# A nanobody against a greasy helix with an acidic rim

This site, on a histidine kinase from Alphaproteobacteria, poses a problem of mixed chemistry. One helix displays isoleucine, leucine and valine side chains right beside glutamates, with a partly polar loop nearby. A binder has to cover the hydrocarbon without burying a charge that has no partner.

The target sequence is MMKLRVLVIEDEPIIATLLAEVLMELGHVVSGVAATEAEAILAVSRCRPDLMIVDARLRQGSGVAAVSDILKDGFIPHVFVSGDRLTRAALSPDAIVLQKPFQEPDLVRAIARALSAAKLRQPA

The starting nanobody is QLQLVESGGGLVQAGGSMRLSCAASGTSRPYLVGWHRQAPGKQRELVAKIGRSLIYYDDSVKGRFTISRDNTKNTVYLQMNSLKVEDTAVYYCAALSAFSGSPDYWGQGTQVTVSS

Computed backbone of the complex, before any changes:
Amino acid sequence: MMKLRVLVIEDEPIIATLLAEVLMELGHVVSGVAATEAEAILAVSRCRPDLMIVDARLRQGSGVAAVSDILKDGFIPHVFVSGDRLTRAALSPDAIVLQKPFQEPDLVRAIARALSAAKLRQPA
Amino acid sequence: QLQLVESGGGLVQAGGSMRLSCAASGTSRPYLVGWHRQAPGKQRELVAKIGRSLIYYDDSVKGRFTISRDNTKNTVYLQMNSLKVEDTAVYYCAALSAFSGSPDYWGQGTQVTVSS
Repeated sequence: MMKLRVLVIEDEPIIATLLAEVLMELGHVVSGVAATEAEAILAVSRCRPDLMIVDARLRQGSGVAAVSDILKDGFIPHVFVSGDRLTRAALSPDAIVLQKPFQEPDLVRAIARALSAAKLRQPA
Repeated sequence: QLQLVESGGGLVQAGGSMRLSCAASGTSRPYLVGWHRQAPGKQRELVAKIGRSLIYYDDSVKGRFTISRDNTKNTVYLQMNSLKVEDTAVYYCAALSAFSGSPDYWGQGTQVTVSS
């Protein structure tokens, strides 16, 4: 099992707690939980994660915007989480998106897809 | 499906103790289970929640209440010590069985009355 440092970008405390618990059960480390765009950018600057799980919409800002800014300094595998079908439709067709509500197997599959997509993007 | 049945409520004097139980039955184990309470004329509020490895308490009960889980019985407990009159409420067990913003299963509630 590959152990990942995962940044969770989520402003709903219940979802953030659940994500952290499931990620730890899968053998990963939650390197941080950020509730705002600014917190997410700061968290990455302190410790660059192996994977981000990102709510596409935040009460203060946009998870999509945060990821766009973070990726300027190098690609990081990521999965968007969306409770809104319009937000999902606005994302790139290549984006890995989990529509809320979802189950643990959906999360596992999305992580696998994000890691696979990242491998294809890396220079040989 | 998941069903939640609370038990253990009743009348207790201030300073006393009480333990609530929330028995879950159904085809799956919930990710998170929490206790909420609703006093007369007030909105329902989160008291405590427990997941697989994380525990949360509202500040108003921290140090007095303990949430715990028996994985083999699918039962979550709320041990309430040093009870105060303001703890009087209907206590509801709630479960989160999907990644969503709010609990998707609720029990019927059990009355806790703390008298002085």

All structures and outcomes here are computed predictions, untested at the bench. Numbering is sequential along each chain, without an antibody scheme. Mutations are always in the nanobody, and target residues are identified as such. Each candidate is built on the incumbent, the best design so far, and compared with it.

## CDR2 and the acidic side of the helix

Ser53Thr/Tyr56Glu/Pro103Tyr versus the starting design: stronger predicted binding. Ser53 only grazes target Glu21 and Met24, whereas Thr53 hydrogen-bonds to that glutamate through both backbone and side chain. Tyr103 gains packing on target Ile14, and Glu56 brushes target Thr17. The credit can't be divided, and all three mutations carry forward.

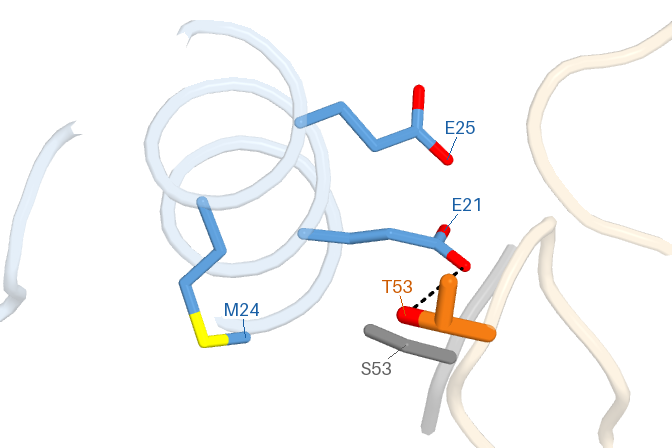
Ser53Thr beside target Glu21, Met24 and Glu25, with the old side chain gray, the new one orange and target residues blue. Here and below, any dashes link polar atoms that lie close in one sampled model; the description keeps to bonds found in a majority of the models.

Bearing Leu54Val, the nanobody is predicted to bind with about the same strength, so the incumbent stays. Valine gives up leucine's packing on target Thr17 but keeps the backbone hydrogen bond and packing with target Glu21. The extra reach seems dispensable.

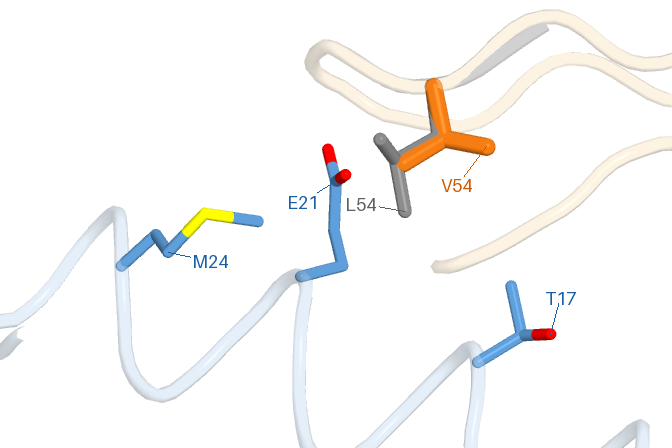
Leu54Val with target Thr17, Glu21 and Met24.

Against the target, the Lys49Leu/Arg52His/Thr53Lys form is predicted to perform far worse than the incumbent. It can't be placed reliably, so I can only reason from what is removed. Lys49 hardly reaches the target, but Arg52 forms salt bridges with target Glu25 and Glu104, which a shorter, mostly neutral histidine is unlikely to keep. Thr53's hydroxyl goes too.

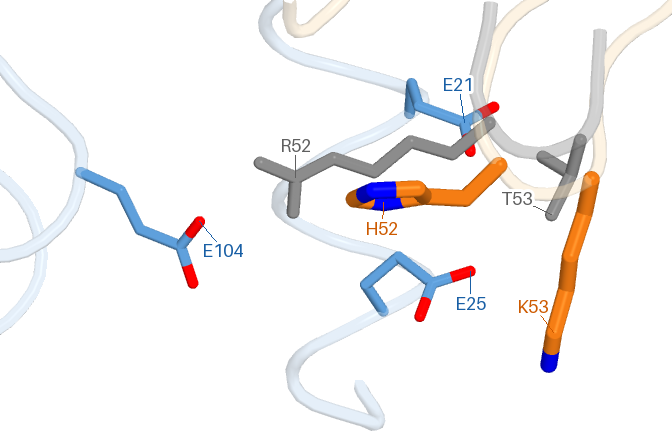
Arg52His and Thr53Lys with target Glu21, Glu25 and Glu104.

After Lys49Gln/Gly51His/Thr53Tyr, the computed affinity is lower, and the binding geometry is uncertain. Gly51 lies close to target Glu21 and Thr53 bonds to it, so rings at both positions may crowd the carboxylate.

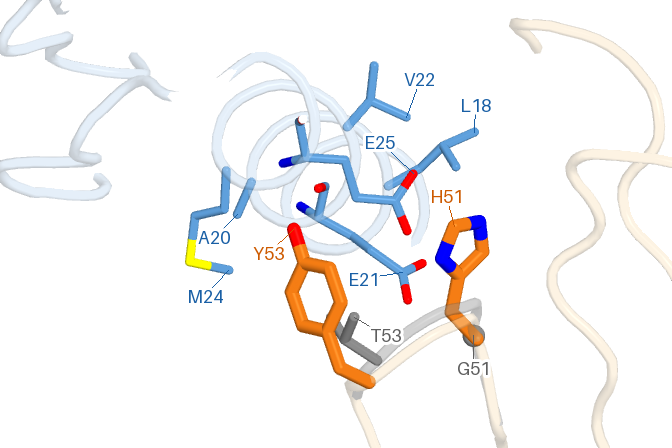
Thr53Tyr and Gly51His, laid onto the earlier design's pose, near target Leu18, Glu21 and Glu25.

## CDR1 and CDR3 between helix and loop

The Leu32Arg/Phe99Val mutant is expected to bind far less avidly than the incumbent. Phe99 lies against target Leu18, Leu19 and Val22 and the stretch from target Phe102 to Glu104. No dependable complex emerges, but valine probably underfills that space, while Arg32 puts a charge where leucine skims target Ile14.

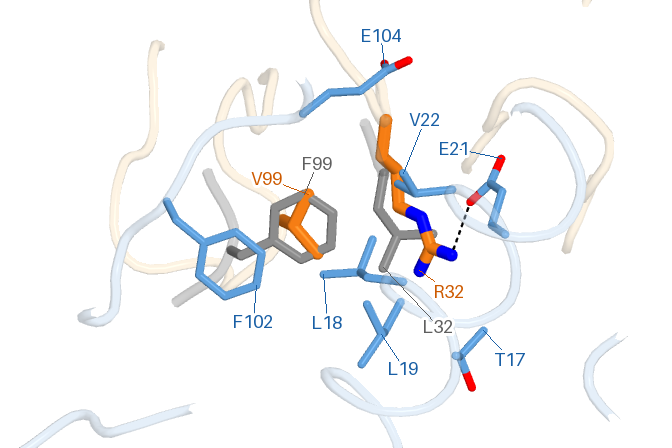
Phe99Val and Leu32Arg with target Leu18, Leu19, Val22 and Phe102.

I'd call Tyr31His/Leu54Asn/Ala98Ile a heavy loser for predicted binding. Tyr31 rests on target Leu18 and hydrogen-bonds to target Gln103 and the backbone of target Glu104. Histidine may fall short of those partners, Asn54 removes hydrocarbon, and Ile98 may crowd the target loop. Without a trustworthy structure, these remain guesses.

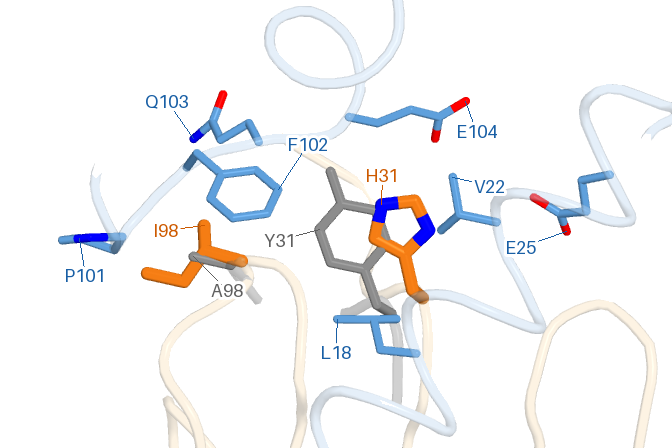
Tyr31His and Ala98Ile with target Leu18 and Pro101 through Glu104.

Ala98Ser versus the incumbent: roughly equivalent in the prediction, so alanine stays. Either residue makes only glancing contact with target Leu18 and Pro101 through Gln103, and the added hydroxyl finds no steady partner there.

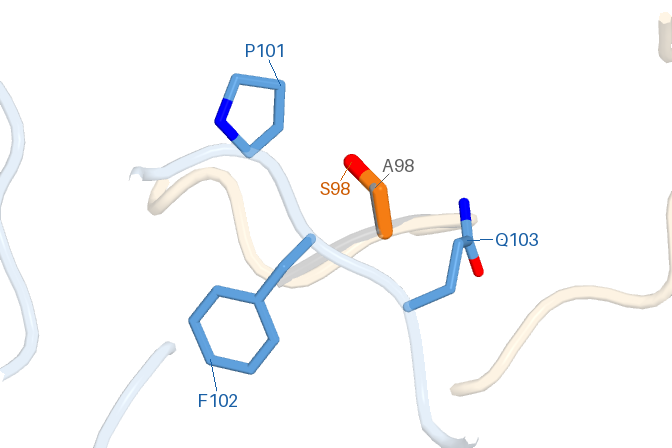
Ala98Ser beside target Pro101, Phe102 and Gln103.

Bearing Tyr31Lys/Arg52Asn/Ala98Gly, the nanobody is modelled as binding less strongly. Lys31 gains salt bridges to target Glu25 and Glu104, but Asn52 gives up arginine's bridges to the same pair, though it hydrogen-bonds to the former. Tyr31's hydrogen bonds disappear, as does the Ser97 backbone bond to target Gln103. New packing on target Thr17 and Met24 apparently doesn't compensate.

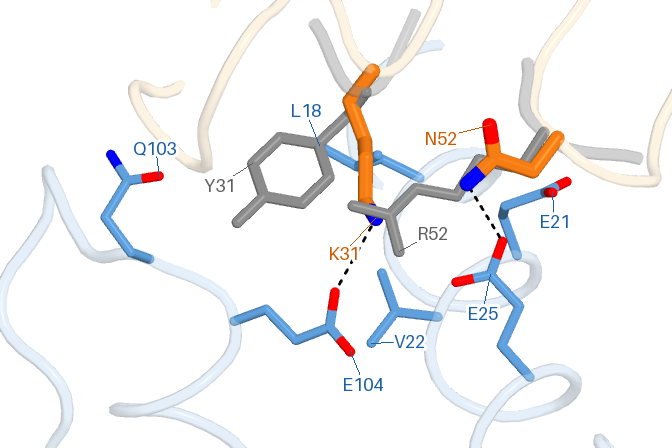
Tyr31Lys and Arg52Asn with target Glu21, Glu25, Gln103 and Glu104.

Against the target, the Arg52Lys/Phe99Tyr/Tyr103Met form is computed to do worse than the incumbent. Its placement is unresolved, leaving several suspects. Lysine keeps the charge but lacks arginine's broad hydrogen-bonding head, Tyr99 brings a hydroxyl into largely nonpolar surroundings, and Met103 replaces the ring lying on target Ile14.

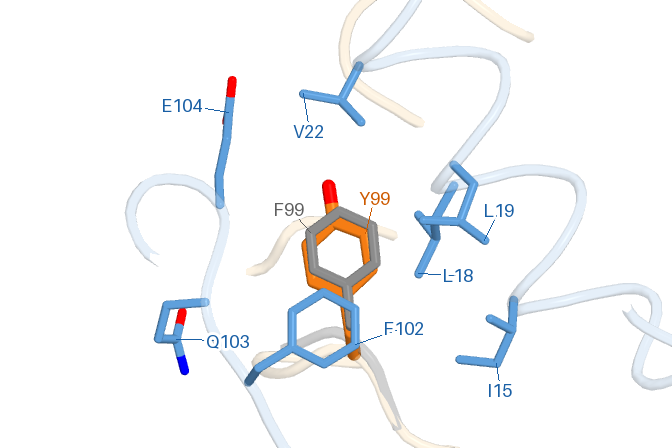
Phe99Tyr among target Ile15, Leu18, Leu19, Val22 and Phe102.

After Ser97Tyr, the predicted affinity is about the same, and serine is retained. Both residues bond to target Gln103 through their own backbone, which may be why the ring makes so little difference.

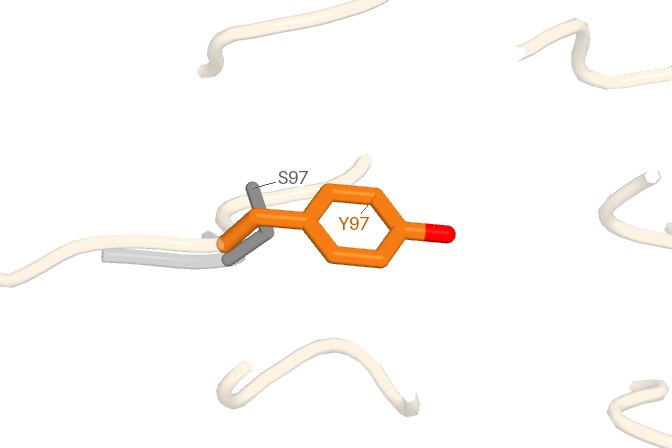
Ser97Tyr, with no target residue near enough to draw.

The Leu32Pro/Gly51Glu/Ala98Asp mutant should, by prediction, bind far less avidly than the incumbent. The original residues touch the target only lightly, and the candidate has no convincing bound arrangement. I suspect that Glu51 repels target Glu21, Asp98 pays for shedding water beside the target loop, or proline distorts CDR1.

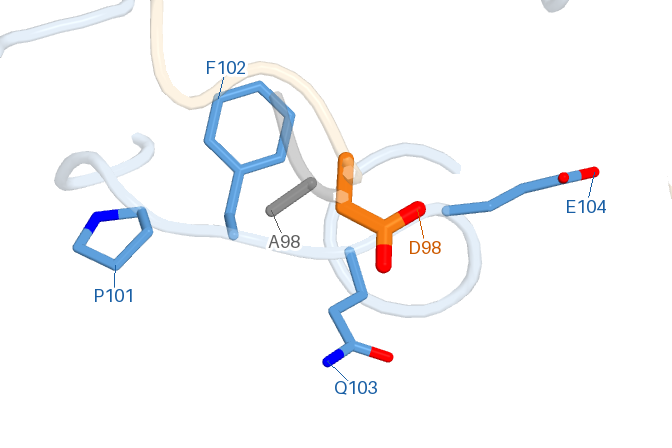
Ala98Asp beside target Pro101 through Glu104.

I'd call Tyr31Arg/Arg52Tyr a large loss for computed binding. The swap preserves composition but removes Tyr31's hydrogen-bonding ring and Arg52's salt-bridging charge from their partners. The new contacts can't be read with confidence, but the location of each group appears to matter more than net charge.

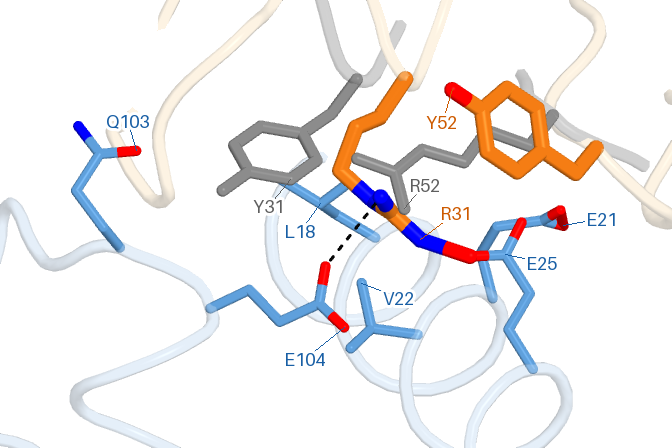
Tyr31Arg and Arg52Tyr with target Leu18, Glu21, Glu25 and Glu104.

Tyr31Met/Leu96Gly/Ser100Arg versus the incumbent: weaker, as modelled. Methionine has no hydroxyl to offer, glycine can't reproduce Leu96's packing on target Ile14, and arginine adds a long cation where serine grazes target Ile15 and Pro101. Any could be responsible, since the complex is poorly defined.

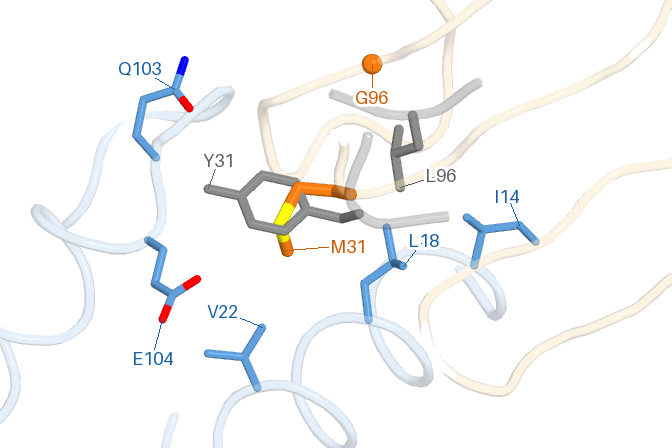
Tyr31Met and Leu96Gly with target Ile14, Leu18, Gln103 and Glu104.

## CDR3 around target Phe102 and Gln103

Bearing Ser97Val/Phe99Leu/Tyr103Phe, the nanobody is predicted to bind less strongly. Leu99 keeps the main-chain hydrogen bond to target Phe102 and still packs there and on target Leu18 and Leu19, but covers less than phenylalanine does. Positions 97 and 31 lose their bonds to target Gln103, and position 103 leaves target Ile14. A new salt bridge from Arg29 to target Glu25 seems insufficient to offset this.

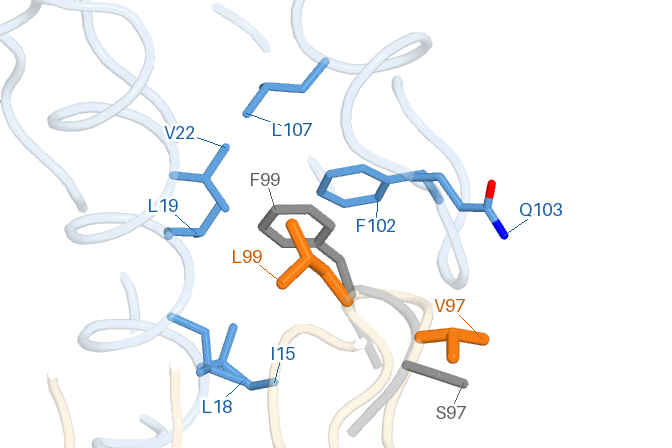
Phe99Leu and Ser97Val with target Leu18, Leu19, Phe102 and Gln103.

Against the target, the Phe99Leu/Ser100Phe form is predicted to perform far better than the incumbent, and replaces it. Where Ser100 scarcely makes contact, Phe100 packs against target Glu10, Ile15, Val81, Lys100 and Phe102, reaching the strands. Leu99 holds target Leu18, Leu19, Val22 and Phe102 and keeps the main-chain bond. CDR1 adjusts too: Tyr31 loses packing, Leu32 settles on target Leu18, and Arg29 pairs with target Glu25. Burial of the new ring is an attractive explanation, although neither mutation is tested alone.

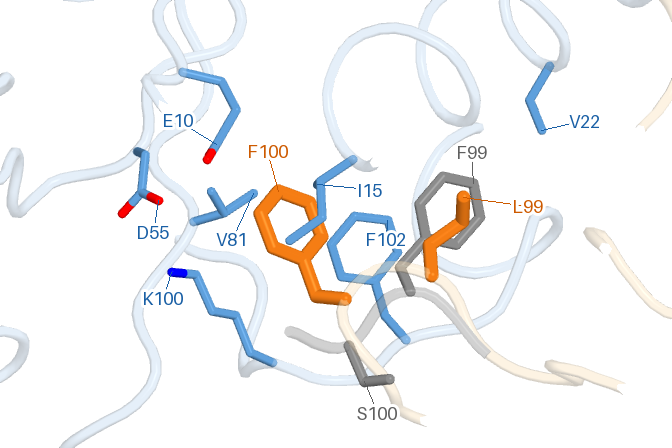
Phe99Leu and Ser100Phe with target Glu10, Ile15, Val22, Val81, Lys100 and Phe102.

After Ser97Arg, the computed affinity is far lower. Both the position 97 backbone and Tyr31 lose their hydrogen bonds to target Gln103. Tyrosine is tolerated here in the previous incumbent, so bulk alone is a poor explanation. Perhaps the charge shifts the loop, but the contacts don't fully account for so large a drop.

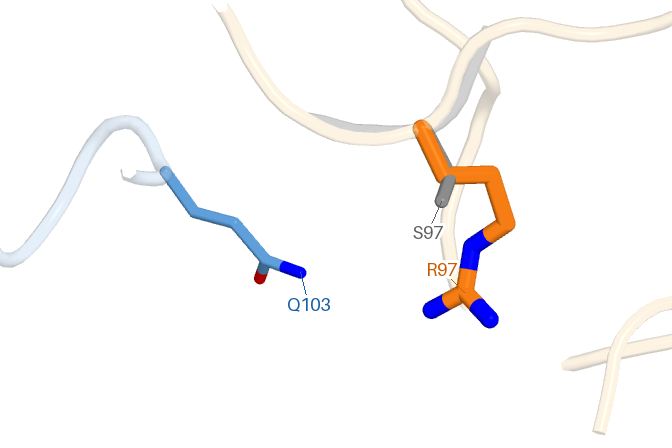
Ser97Arg beside target Gln103.

## From target Glu21 across to the strands

The Gly51Ser mutant is expected to bind more avidly than the incumbent, and is carried forward. Glycine merely grazes target Glu21; serine hydrogen-bonds to it, and Thr53 now packs against it too. A small donor seems to suit this spot, where histidine and glutamate appear only in losing combinations. The gain comes despite Tyr31 losing its bond to target Gln103, and Leu54 losing its bond to target Glu21 and its packing on target Thr17.

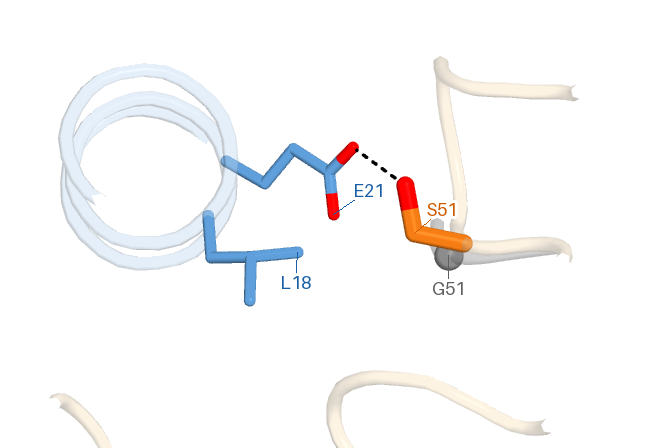
Gly51Ser with target Leu18 and Glu21.

I'd call Ser97Leu/Phe100Tyr about neutral for predicted binding, and the incumbent stands. Leu97 preserves the backbone bond to target Gln103. Tyr100 keeps the ring's packing and adds a hydrogen bond to target Glu10, while Leu99 slips off target Val22. The new bond may only repay the cost of desolvating the hydroxyl.

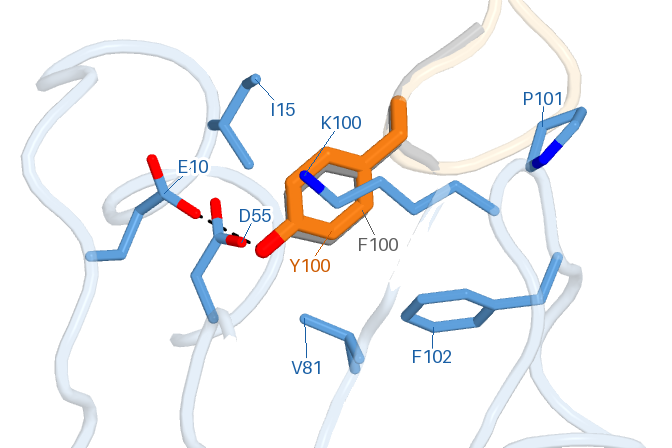
Phe100Tyr with target Glu10, Ile15, Asp55, Val81 and Phe102.

Leu32Phe/Ala98Val/Phe100Leu versus the incumbent: far weaker in the prediction. No reliable arrangement is found. Leucine may fail to fill the space Phe100 occupies, while the larger Phe32 and Val98 may crowd target Leu18 and the target loop, respectively.

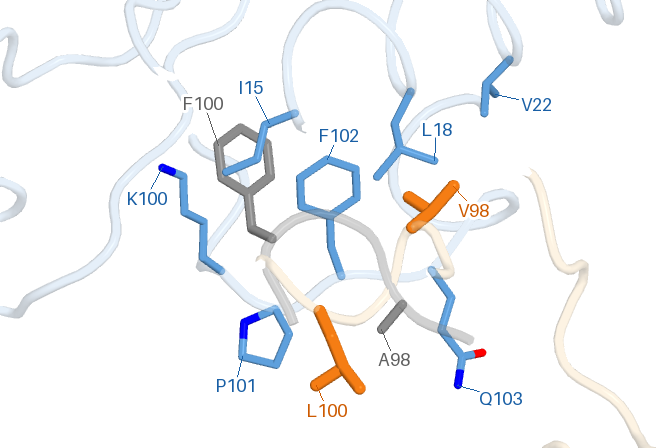
Phe100Leu and Ala98Val with target Ile15, Leu18 and Lys100 through Gln103.

## The interface as a whole

The best design overall carries Gly51Ser/Ser53Thr/Tyr56Glu/Phe99Leu/Ser100Phe/Pro103Tyr. It is predicted to bind far better than the starting nanobody, with a confidently modelled interface.

Its sequence is QLQLVESGGGLVQAGGSMRLSCAASGTSRPYLVGWHRQAPGKQRELVAKISRTLIEYDDSVKGRFTISRDNTKNTVYLQMNSLKVEDTAVYYCAALSALFGSYDYWGQGTQVTVSS

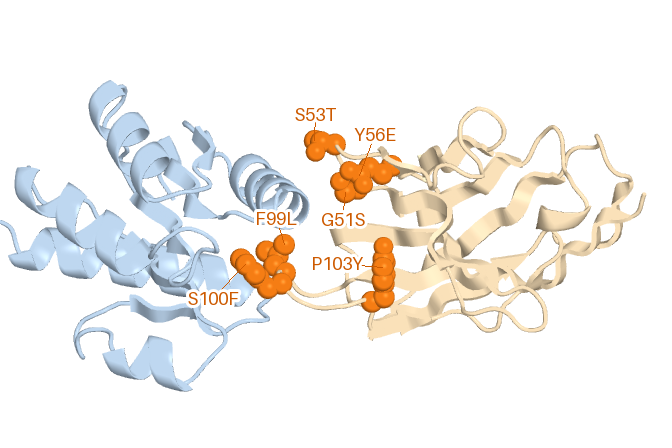
The whole final complex, with the target pale blue, the nanobody pale orange and side chains that differ from the start as orange spheres.

The predictions favor a hydrophobic CDR3 paired with a hydrogen-bonding CDR2. In CDR3, they favor an aromatic ring at 100, phenylalanine or tyrosine, reaching target Ile15 and Val81. Beside it, leucine at 99 covers the helix and bonds to the backbone of target Phe102. Position 97 accepts several uncharged side chains when its backbone bond to target Gln103 survives, and alanine or serine suits 98.

In CDR2, they favor small hydroxyl residues at 51 and 53 around target Glu21, with Arg52 between them and leucine or valine at 54. Tyr31 and Leu32 are worth keeping against target Val22 and Leu18. Every candidate replacing either of them or Arg52 fares worse, though always with other mutations present, and Arg52's early salt bridges are absent from the final model.

The clearest thing to avoid is arginine at 97. On the less direct evidence of combined mutations, the predictions also disfavor bulky or acidic residues at 51 and 98, and large side chains at 53.